# An antibody Fv against a DUF4262 domain-containing protein

The binder covered a helical stretch of a DUF4262 domain-containing protein, along with neighboring loops and strands, a surface where leucines and tyrosines lay beside charged side chains. All structures and outcomes here came from prediction rather than measurement, and real binding may differ.

Target: MEKIKAGIEHYGWYVIQVLEDDNNPPFGYSIGLFETFGHPEVLIVGLKLELIHSLINIIGEQIRNGETFQESHFYSDILTNYQCYFTSVNPESYNDYVYQAINYYNESNFPLLQYIYPTVKGIYPWEAEWPEEIAYLQPILGKSPYA

Starting Fv: VH: EVQLVQSGPELKKPGASVKVSCKASGYTFTDDSINWVRQAPGQGLEWMGWIILYGNFSTYADDFKGRFVFSLDTSVSTAYLQISSLKAEDTAVYYCERDYYYDNWGQGTLVTVSS VL: DIQVTQSPSSLSASVGDRVTITCITSTDDVLYSNWYQQKPGKVPKLLISGTSKLQPGVPSRFSGSGSGTDFTLTISSLQPEDVATYYCLQRFGELYTFGQGTKVEIK

Modelled complex:
Amino acid sequence: MEKIKAGIEHYGWYVIQVLEDDNNPPFGYSIGLFETFGHPEVLIVGLKLELIHSLINIIGEQIRNGETFQESHFYSDILTNYQCYFTSVNPESYNDYVYQAINYYNESNFPLLQYIYPTVKGIYPWEAEWPEEIAYLQPILGKSPYA
Amino acid sequence: EVQLVQSGPELKKPGASVKVSCKASGYTFTDDSINWVRQAPGQGLEWMGWIILYGNFSTYADDFKGRFVFSLDTSVSTAYLQISSLKAEDTAVYYCERDYYYDNWGQGTLVTVSS
Amino acid sequence: DIQVTQSPSSLSASVGDRVTITCITSTDDVLYSNWYQQKPGKVPKLLISGTSKLQPGVPSRFSGSGSGTDFTLTISSLQPEDVATYYCLQRFGELYTFGQGTKVEIK
Repeated sequence: MEKIKAGIEHYGWYVIQVLEDDNNPPFGYSIGLFETFGHPEVLIVGLKLELIHSLINIIGEQIRNGETFQESHFYSDILTNYQCYFTSVNPESYNDYVYQAINYYNESNFPLLQYIYPTVKGIYPWEAEWPEEIAYLQPILGKSPYA
Repeated sequence: EVQLVQSGPELKKPGASVKVSCKASGYTFTDDSINWVRQAPGQGLEWMGWIILYGNFSTYADDFKGRFVFSLDTSVSTAYLQISSLKAEDTAVYYCERDYYYDNWGQGTLVTVSS
Repeated sequence: DIQVTQSPSSLSASVGDRVTITCITSTDDVLYSNWYQQKPGKVPKLLISGTSKLQPGVPSRFSGSGSGTDFTLTISSLQPEDVATYYCLQRFGELYTFGQGTKVEIK
């Protein structure tokens, strides 16, 4: 808790990284984007943790510079030459993912977006061509574009 | 069988450049990372940084920002380390290593920088 | 980048002894530690990943533990083939840092 508070005070946000285990992919999320900027926190599931950490910092810096990421929108070039999609995370999923953010805010009523990434070929998890062997890596924790 | 095969030893003069290759085989070279590790003669291991295929994104340790550049060529499943403006203190064995979940190291490439 | 202090720098022990190697970092924000074994003229070998996960083919006498600033590799019963230099690799944020190494010998 103290290092989370210190990180938010010095940098504007802190990045939580959660190692994979036998049943769950790796994931990471921000704490402090809401407190510092009024922007939803960001959750990323299934990428290499090193990349998740870098992506959340890239997103955080863009928010600091005035960008606002909205649910149900595609964005380009957060990673150069890649698209992404943001969806609001269902409240039922908060306890499964963002436990330390719940503890920091003392409640689950902060807004949370999932950064949803495609394959290198541009295939998203809601598409039929999404590879079955990686389907477990990126569950969709909110609404997809076609729901 | 997973293998990382590196290019052969290099002898260079100060101020020159070198490009070390690391060719991967025996696995799908798509979603992994490649780490670069240096070991000067008689010294310990130094982590130089990583490159991740997804996003083509690289990160470097502080001592390796500037003259050291990582790249990937997915068409030949090969990672590269380029060192410019070589100095005598760049003399070392350079290793490539797969993701930290796997025990896959290249055999090392000795780069010798001598007048 | 963080500072990692690995101790001891060298040790000498008898076959069957319990050996403990420790890495201490300048910050308590280390996510995990990996442990590597390197024999002279050989490439490093990963023993332990994610602080405590034993790699396939690594003898069960090796174990890893730790959190915060202190991470430990333990060899429960030293064997002649364990003569090597051991390195921790500490992960912080998106970065990694090796300890300076511990040379293990048989007396």

Binder residues are marked HC (heavy chain) or LC (light chain), and unmarked residues belong to the target. Numbering is sequential along each chain. Each trial was compared with the parent sequence, the best design up to that point.

## Lys48 and the surrounding loops

Trial 1 replaced HC aspartate 99 with tryptophan and ranked far lower. The aspartate, in CDR-H3, had formed a salt bridge with Lys48. Tryptophan still touched the lysine but could not pair with its charge, and LC hydrogen bonds to Tyr14 and Gln17 disappeared, suggesting that the bulky ring also disturbed the wider fit.

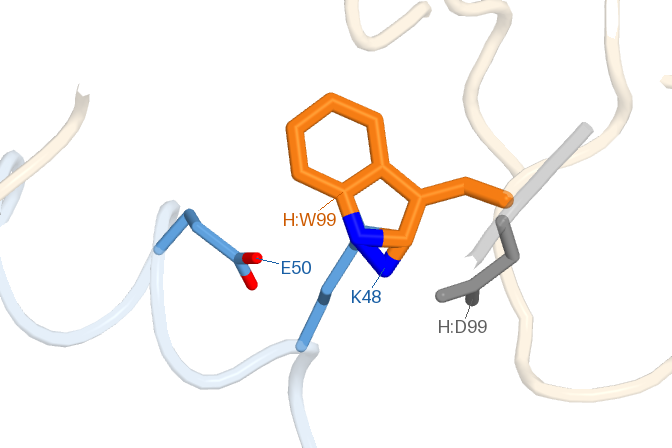
HC aspartate 99 to tryptophan near Lys48 and Glu50, with the old side chain gray, the new one orange and target residues blue. Only one of the repeated predictions is pictured each time, with dashes for its possible hydrogen bonds; some don't hold up in repeat predictions, and the text doesn't count them.

Trial 2 combined HC tyrosine 54 to asparagine, HC tyrosine 100 to threonine and LC aspartate 29 to glutamate, and was computed to be strongly unfavorable. The binder could no longer be placed reliably. HC Tyr54 had nestled among Leu47, Leu51, Leu79, Tyr82, Tyr117 and Val120, LC Asp29 had paired with Lys3, and HC Tyr100 had made no stable contact. Losing the ring from that hydrophobic patch was a plausible but unproven cause.

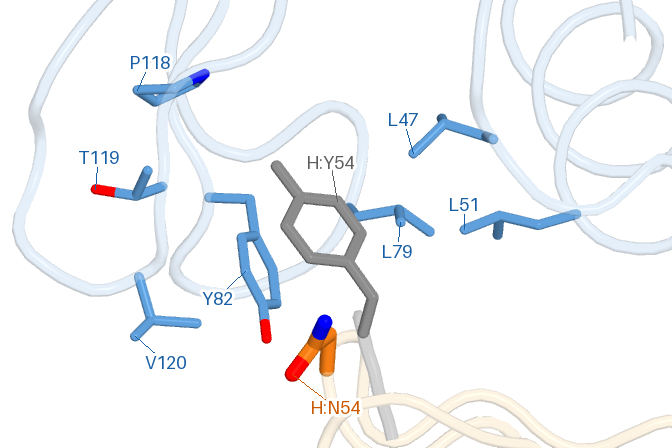
HC tyrosine 54 to asparagine among Leu47, Leu51, Leu79, Tyr82 and Val120.

With HC phenylalanine 29 to tyrosine and LC leucine 31 to valine, trial 3 ranked much lower. The tyrosine reached Pro131 and Glu133, where phenylalanine had had no lasting contact. In CDR-L1, the shorter valine kept Gln17 but lost Leu19. This trial alone could not separate their effects.

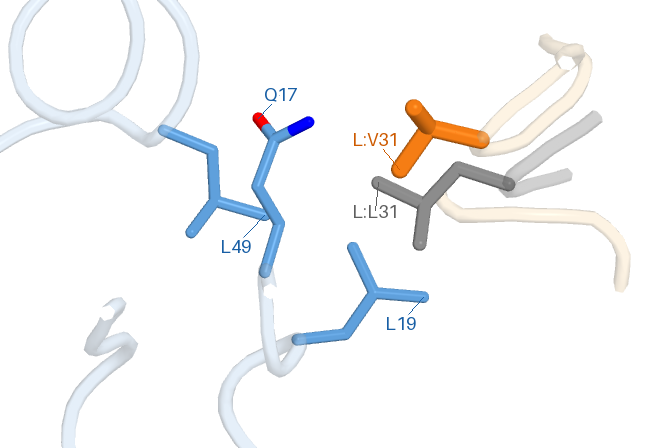
LC leucine 31 to valine beside Gln17, Leu19 and Leu49.

## The helix and its flanks

Trial 4 brought together HC isoleucine 52 to valine, HC phenylalanine 57 to isoleucine and LC arginine 91 to leucine. The set was computed to be favorable and became the parent sequence. In CDR-H2, HC Val52 kept Leu51 but let go of Lys48, while HC Ile57 lay against Leu55, Ile58 and Leu79, an aliphatic surface suited to a branched hydrocarbon. LC Leu91 gave up the arginine's salt bridge to Glu50 and hydrogen bond to Gln17, so these were evidently dispensable in this combination.

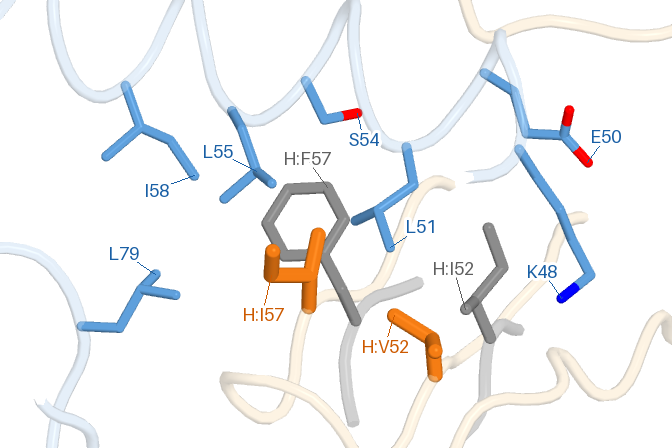
HC phenylalanine 57 to isoleucine and HC isoleucine 52 to valine near Leu51, Leu55, Ile58 and Leu79.

LC tyrosine 32 to alanine, in trial 5, ranked lower. The ring had rested on Leu19, which a methyl group did not reach, and HC Tyr101 also lost its hydrogen bond to Glu20. The tyrosine probably helped support this edge of the interface.

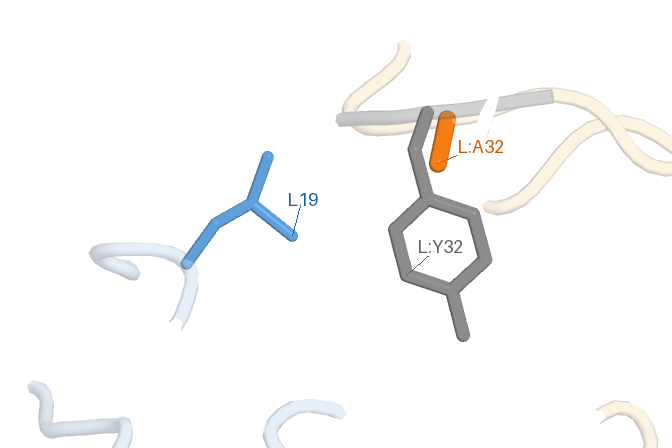
LC tyrosine 32 to alanine beside Leu19.

Trial 6 tested HC phenylalanine 29 to tyrosine alone, which ranked higher and was carried forward. This CDR-H1 position now touched Ile134, and neighboring HC Thr30 gained a hydrogen bond to the Pro118 backbone, although HC Tyr54 lost its hold on Tyr115 and Tyr117. The added hydroxyl may have helped reseat the loop. In hindsight, suspicion in trial 3 fell on LC Val31, though the parent sequence had differed.

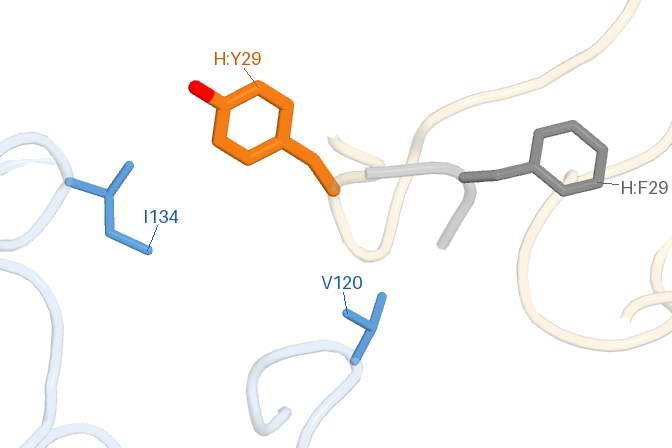
HC phenylalanine 29 to tyrosine near Val120 and Ile134, with the old binder laid onto the new pose.

In trial 7, HC tryptophan 50 to phenylalanine, HC isoleucine 57 to leucine and LC leucine 91 to isoleucine were together computed to be highly unfavorable. The smaller ring retained Glu50 but lost Leu51 and Ser54, and HC Leu57 lost Leu51 and Leu55. LC Ile91 made firmer contact with Glu50. Thinner coverage of the helical leucines was a likely cost.

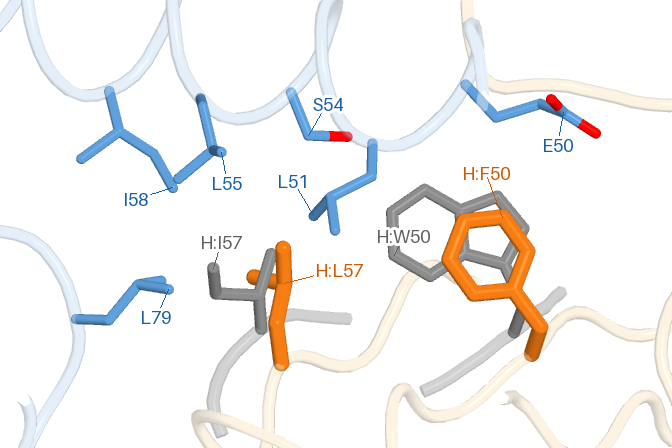
HC isoleucine 57 to leucine and HC tryptophan 50 to phenylalanine near Glu50, Leu51, Ser54 and Leu55.

Trial 8 changed HC threonine 28 to serine, HC isoleucine 57 to methionine and LC valine 30 to threonine, and ranked lower. Methionine kept the isoleucine's partners and added Ser54, but HC Trp50 and HC Val52 both slipped off Leu51. HC Ser28 lost a faint contact with Val120, and LC position 30 stayed clear of the target. The longer, flexible methionine may have unsettled its neighbors.

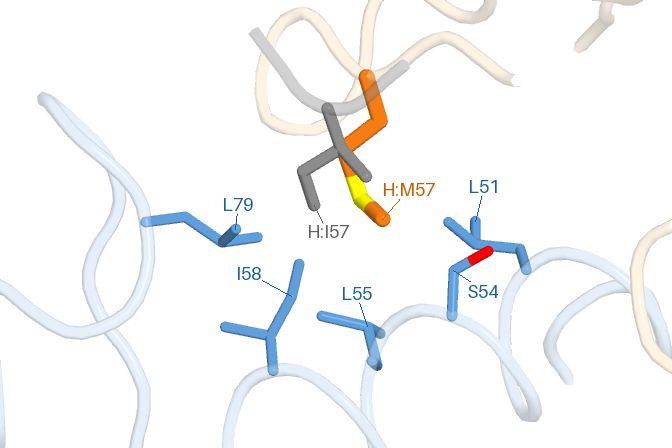
HC isoleucine 57 to methionine against Leu51, Ser54, Leu55, Ile58 and Leu79.

HC tyrosine 100 to leucine with LC leucine 31 to arginine was computed to be unfavorable in trial 9. Neither residue at HC position 100 engaged the target. The arginine kept Gln17 but lost Leu49. As with valine earlier, a target leucine was left behind, hinting that LC position 31 needed both reach and hydrophobicity.

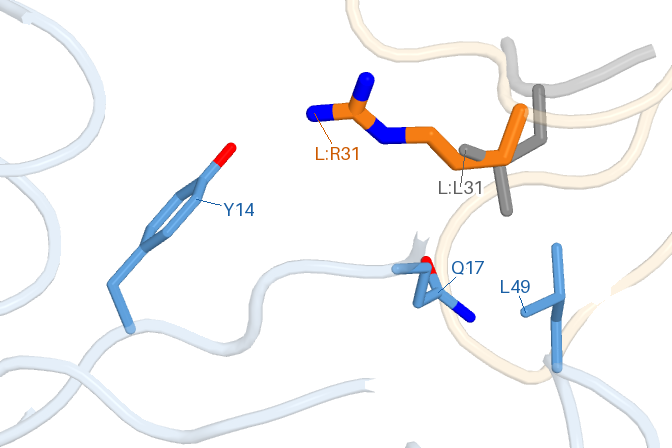
LC leucine 31 to arginine near Tyr14, Gln17 and Leu49.

## Around Glu50, His53 and Ser54

Trial 10, LC glutamate 94 to aspartate, left the ranking about the same, and the parent sequence stayed. The shorter CDR-L3 acid still touched Glu50 and His53 and hydrogen-bonded to Ser54, though no longer to His53. Either length apparently suited this polar face.

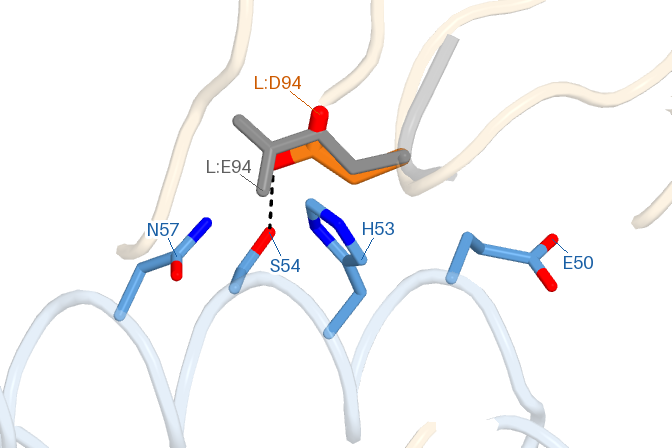
LC glutamate 94 to aspartate beside Glu50, His53 and Ser54.

LC tyrosine 96 to lysine was computed to be roughly neutral in trial 11 and was not kept. A salt bridge to Glu50 took the place of the tyrosine's hydrogen bond and ring contact, seemingly an even exchange.

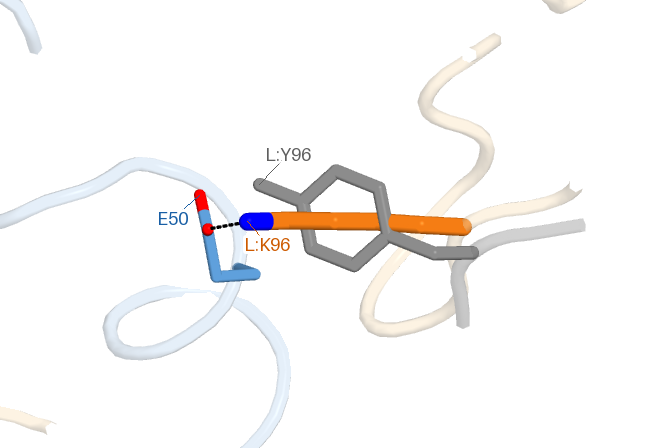
LC tyrosine 96 to lysine facing Glu50.

Trial 12 paired HC isoleucine 57 to tyrosine with HC aspartate 99 to asparagine, and ranked level with the parent sequence, which was retained. The tyrosine traded Leu51 and Leu55 for a hydrogen bond to Ser54. HC Asp99 only grazed Lys48 in this background, as did asparagine, so its charge may have mattered little here.

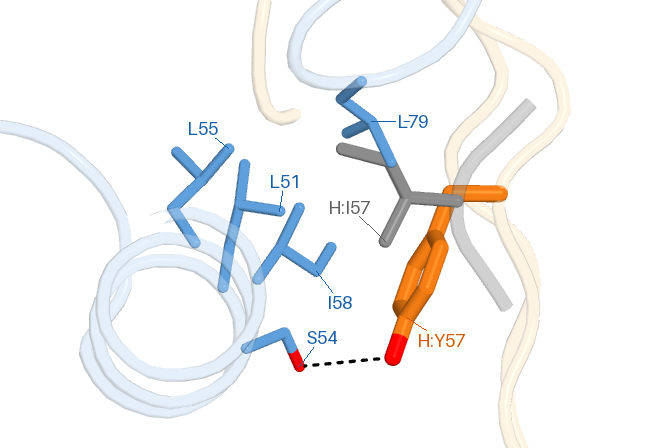
HC isoleucine 57 to tyrosine near Leu51, Ser54, Leu55, Ile58 and Leu79.

## Where CDR-H1 and CDR-L3 met the target

In trial 13, HC threonine 30 to isoleucine and LC glutamate 94 to aspartate ranked higher, and both entered the parent sequence. Isoleucine gave up the hydrogen bond to the Pro118 backbone but fitted among Leu79, Tyr82, Tyr117 and Val120, while HC Gly55 gained backbone hydrogen bonds with Thr80. Since LC Asp94 had been neutral alone and made the same contacts here, the gain probably came from isoleucine filling that hydrophobic patch.

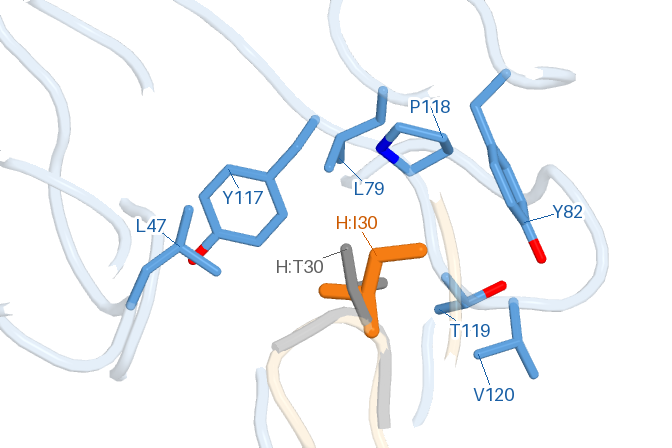
HC threonine 30 to isoleucine among Leu79, Tyr82, Tyr117, Pro118 and Val120.

For trial 14, HC aspartate 31 to glutamate, the computed ranking hardly moved, and aspartate remained. Both acids touched Leu47 and Lys48 and made the same hydrogen bonds involving backbone atoms, so the extra methylene seemed to add nothing.

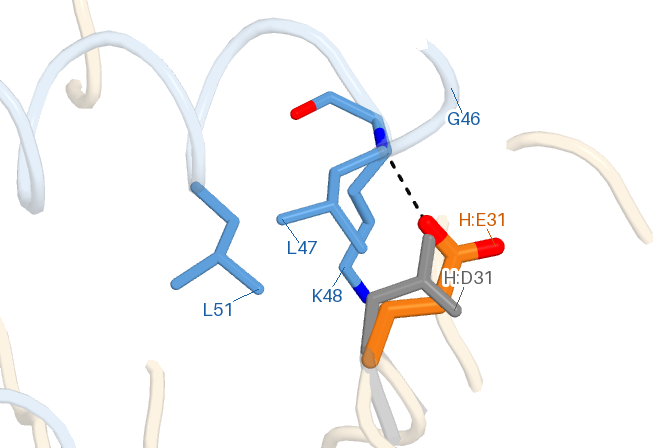
HC aspartate 31 to glutamate beside Leu47 and Lys48.

Trial 15 made the replacements HC tryptophan 50 to glycine, LC threonine 27 to isoleucine and LC aspartate 94 to glycine, and ranked far lower. HC Gly50 lost Glu50 and Leu51, LC Gly94 lost the Ser54 hydrogen bond, and LC Ile27 lost a marginal contact with Lys3. Stripping two side chains from the helix probably outweighed the new contacts made by HC Tyr54.

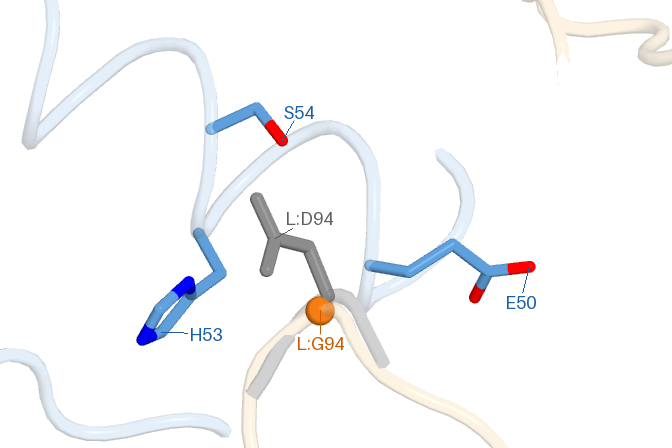
LC aspartate 94 to glycine near Glu50, His53 and Ser54.

HC valine 52 to isoleucine, LC aspartate 94 to glutamate and LC tyrosine 96 to proline were computed to be strongly unfavorable in trial 16. The first two restored starting residues, keeping Leu51 contact and regaining the His53 hydrogen bond, respectively. Proline, unlike tyrosine or lysine, offered Glu50 nothing and could have distorted CDR-L3, making it the leading suspect. The HC Gly55 bonds to Thr80 also vanished.

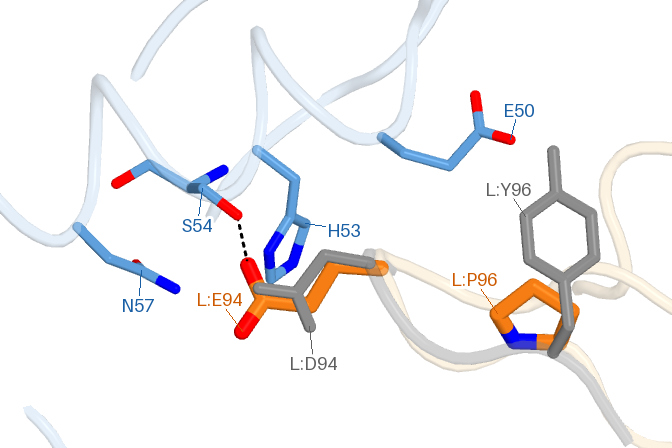
LC aspartate 94 to glutamate and LC tyrosine 96 to proline near Glu50, His53 and Ser54.

## The whole interface

The best design came from trial 13 and ranked far higher than the start, with a confidently predicted interface. It carried HC Tyr29, HC Ile30, HC Val52, HC Ile57, LC Leu91 and LC Asp94.

Final Fv: VH: EVQLVQSGPELKKPGASVKVSCKASGYTYIDDSINWVRQAPGQGLEWMGWIVLYGNISTYADDFKGRFVFSLDTSVSTAYLQISSLKAEDTAVYYCERDYYYDNWGQGTLVTVSS VL: DIQVTQSPSSLSASVGDRVTITCITSTDDVLYSNWYQQKPGKVPKLLISGTSKLQPGVPSRFSGSGSGTDFTLTISSLQPEDVATYYCLQLFGDLYTFGQGTKVEIK

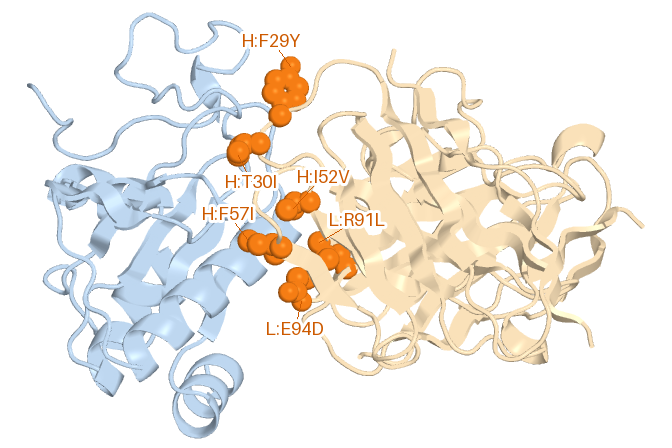
The final complex, with the target pale blue, the binder pale orange and side chains that differ from the start as orange spheres.

The predictions favored hydrophobic coverage by the heavy chain: HC Ile30 and HC Tyr54 at the patch around Tyr82 and Val120, HC Tyr29 at Ile134, and HC Trp50, HC Val52 and HC Ile57 around Leu51. On the light chain, they favored LC Leu31 and LC Tyr32 against Leu49 and Leu19.

Polar positions allowed more choice. Either acid served at HC 31 near Lys48 and at LC 94 near Ser54, and either tyrosine or lysine partnered Glu50 from LC 96. LC Asp28 and LC Asp29 paired with Lys3 in the final model.

The predictions argued against a bulky ring at HC 99 and against alanine at LC 32. With less certainty, because the replacements came in groups, they also disfavored shrinking HC Trp50 or HC Tyr54, leucine or methionine at HC 57, valine or arginine at LC 31, and glycine at LC 94 or proline at LC 96.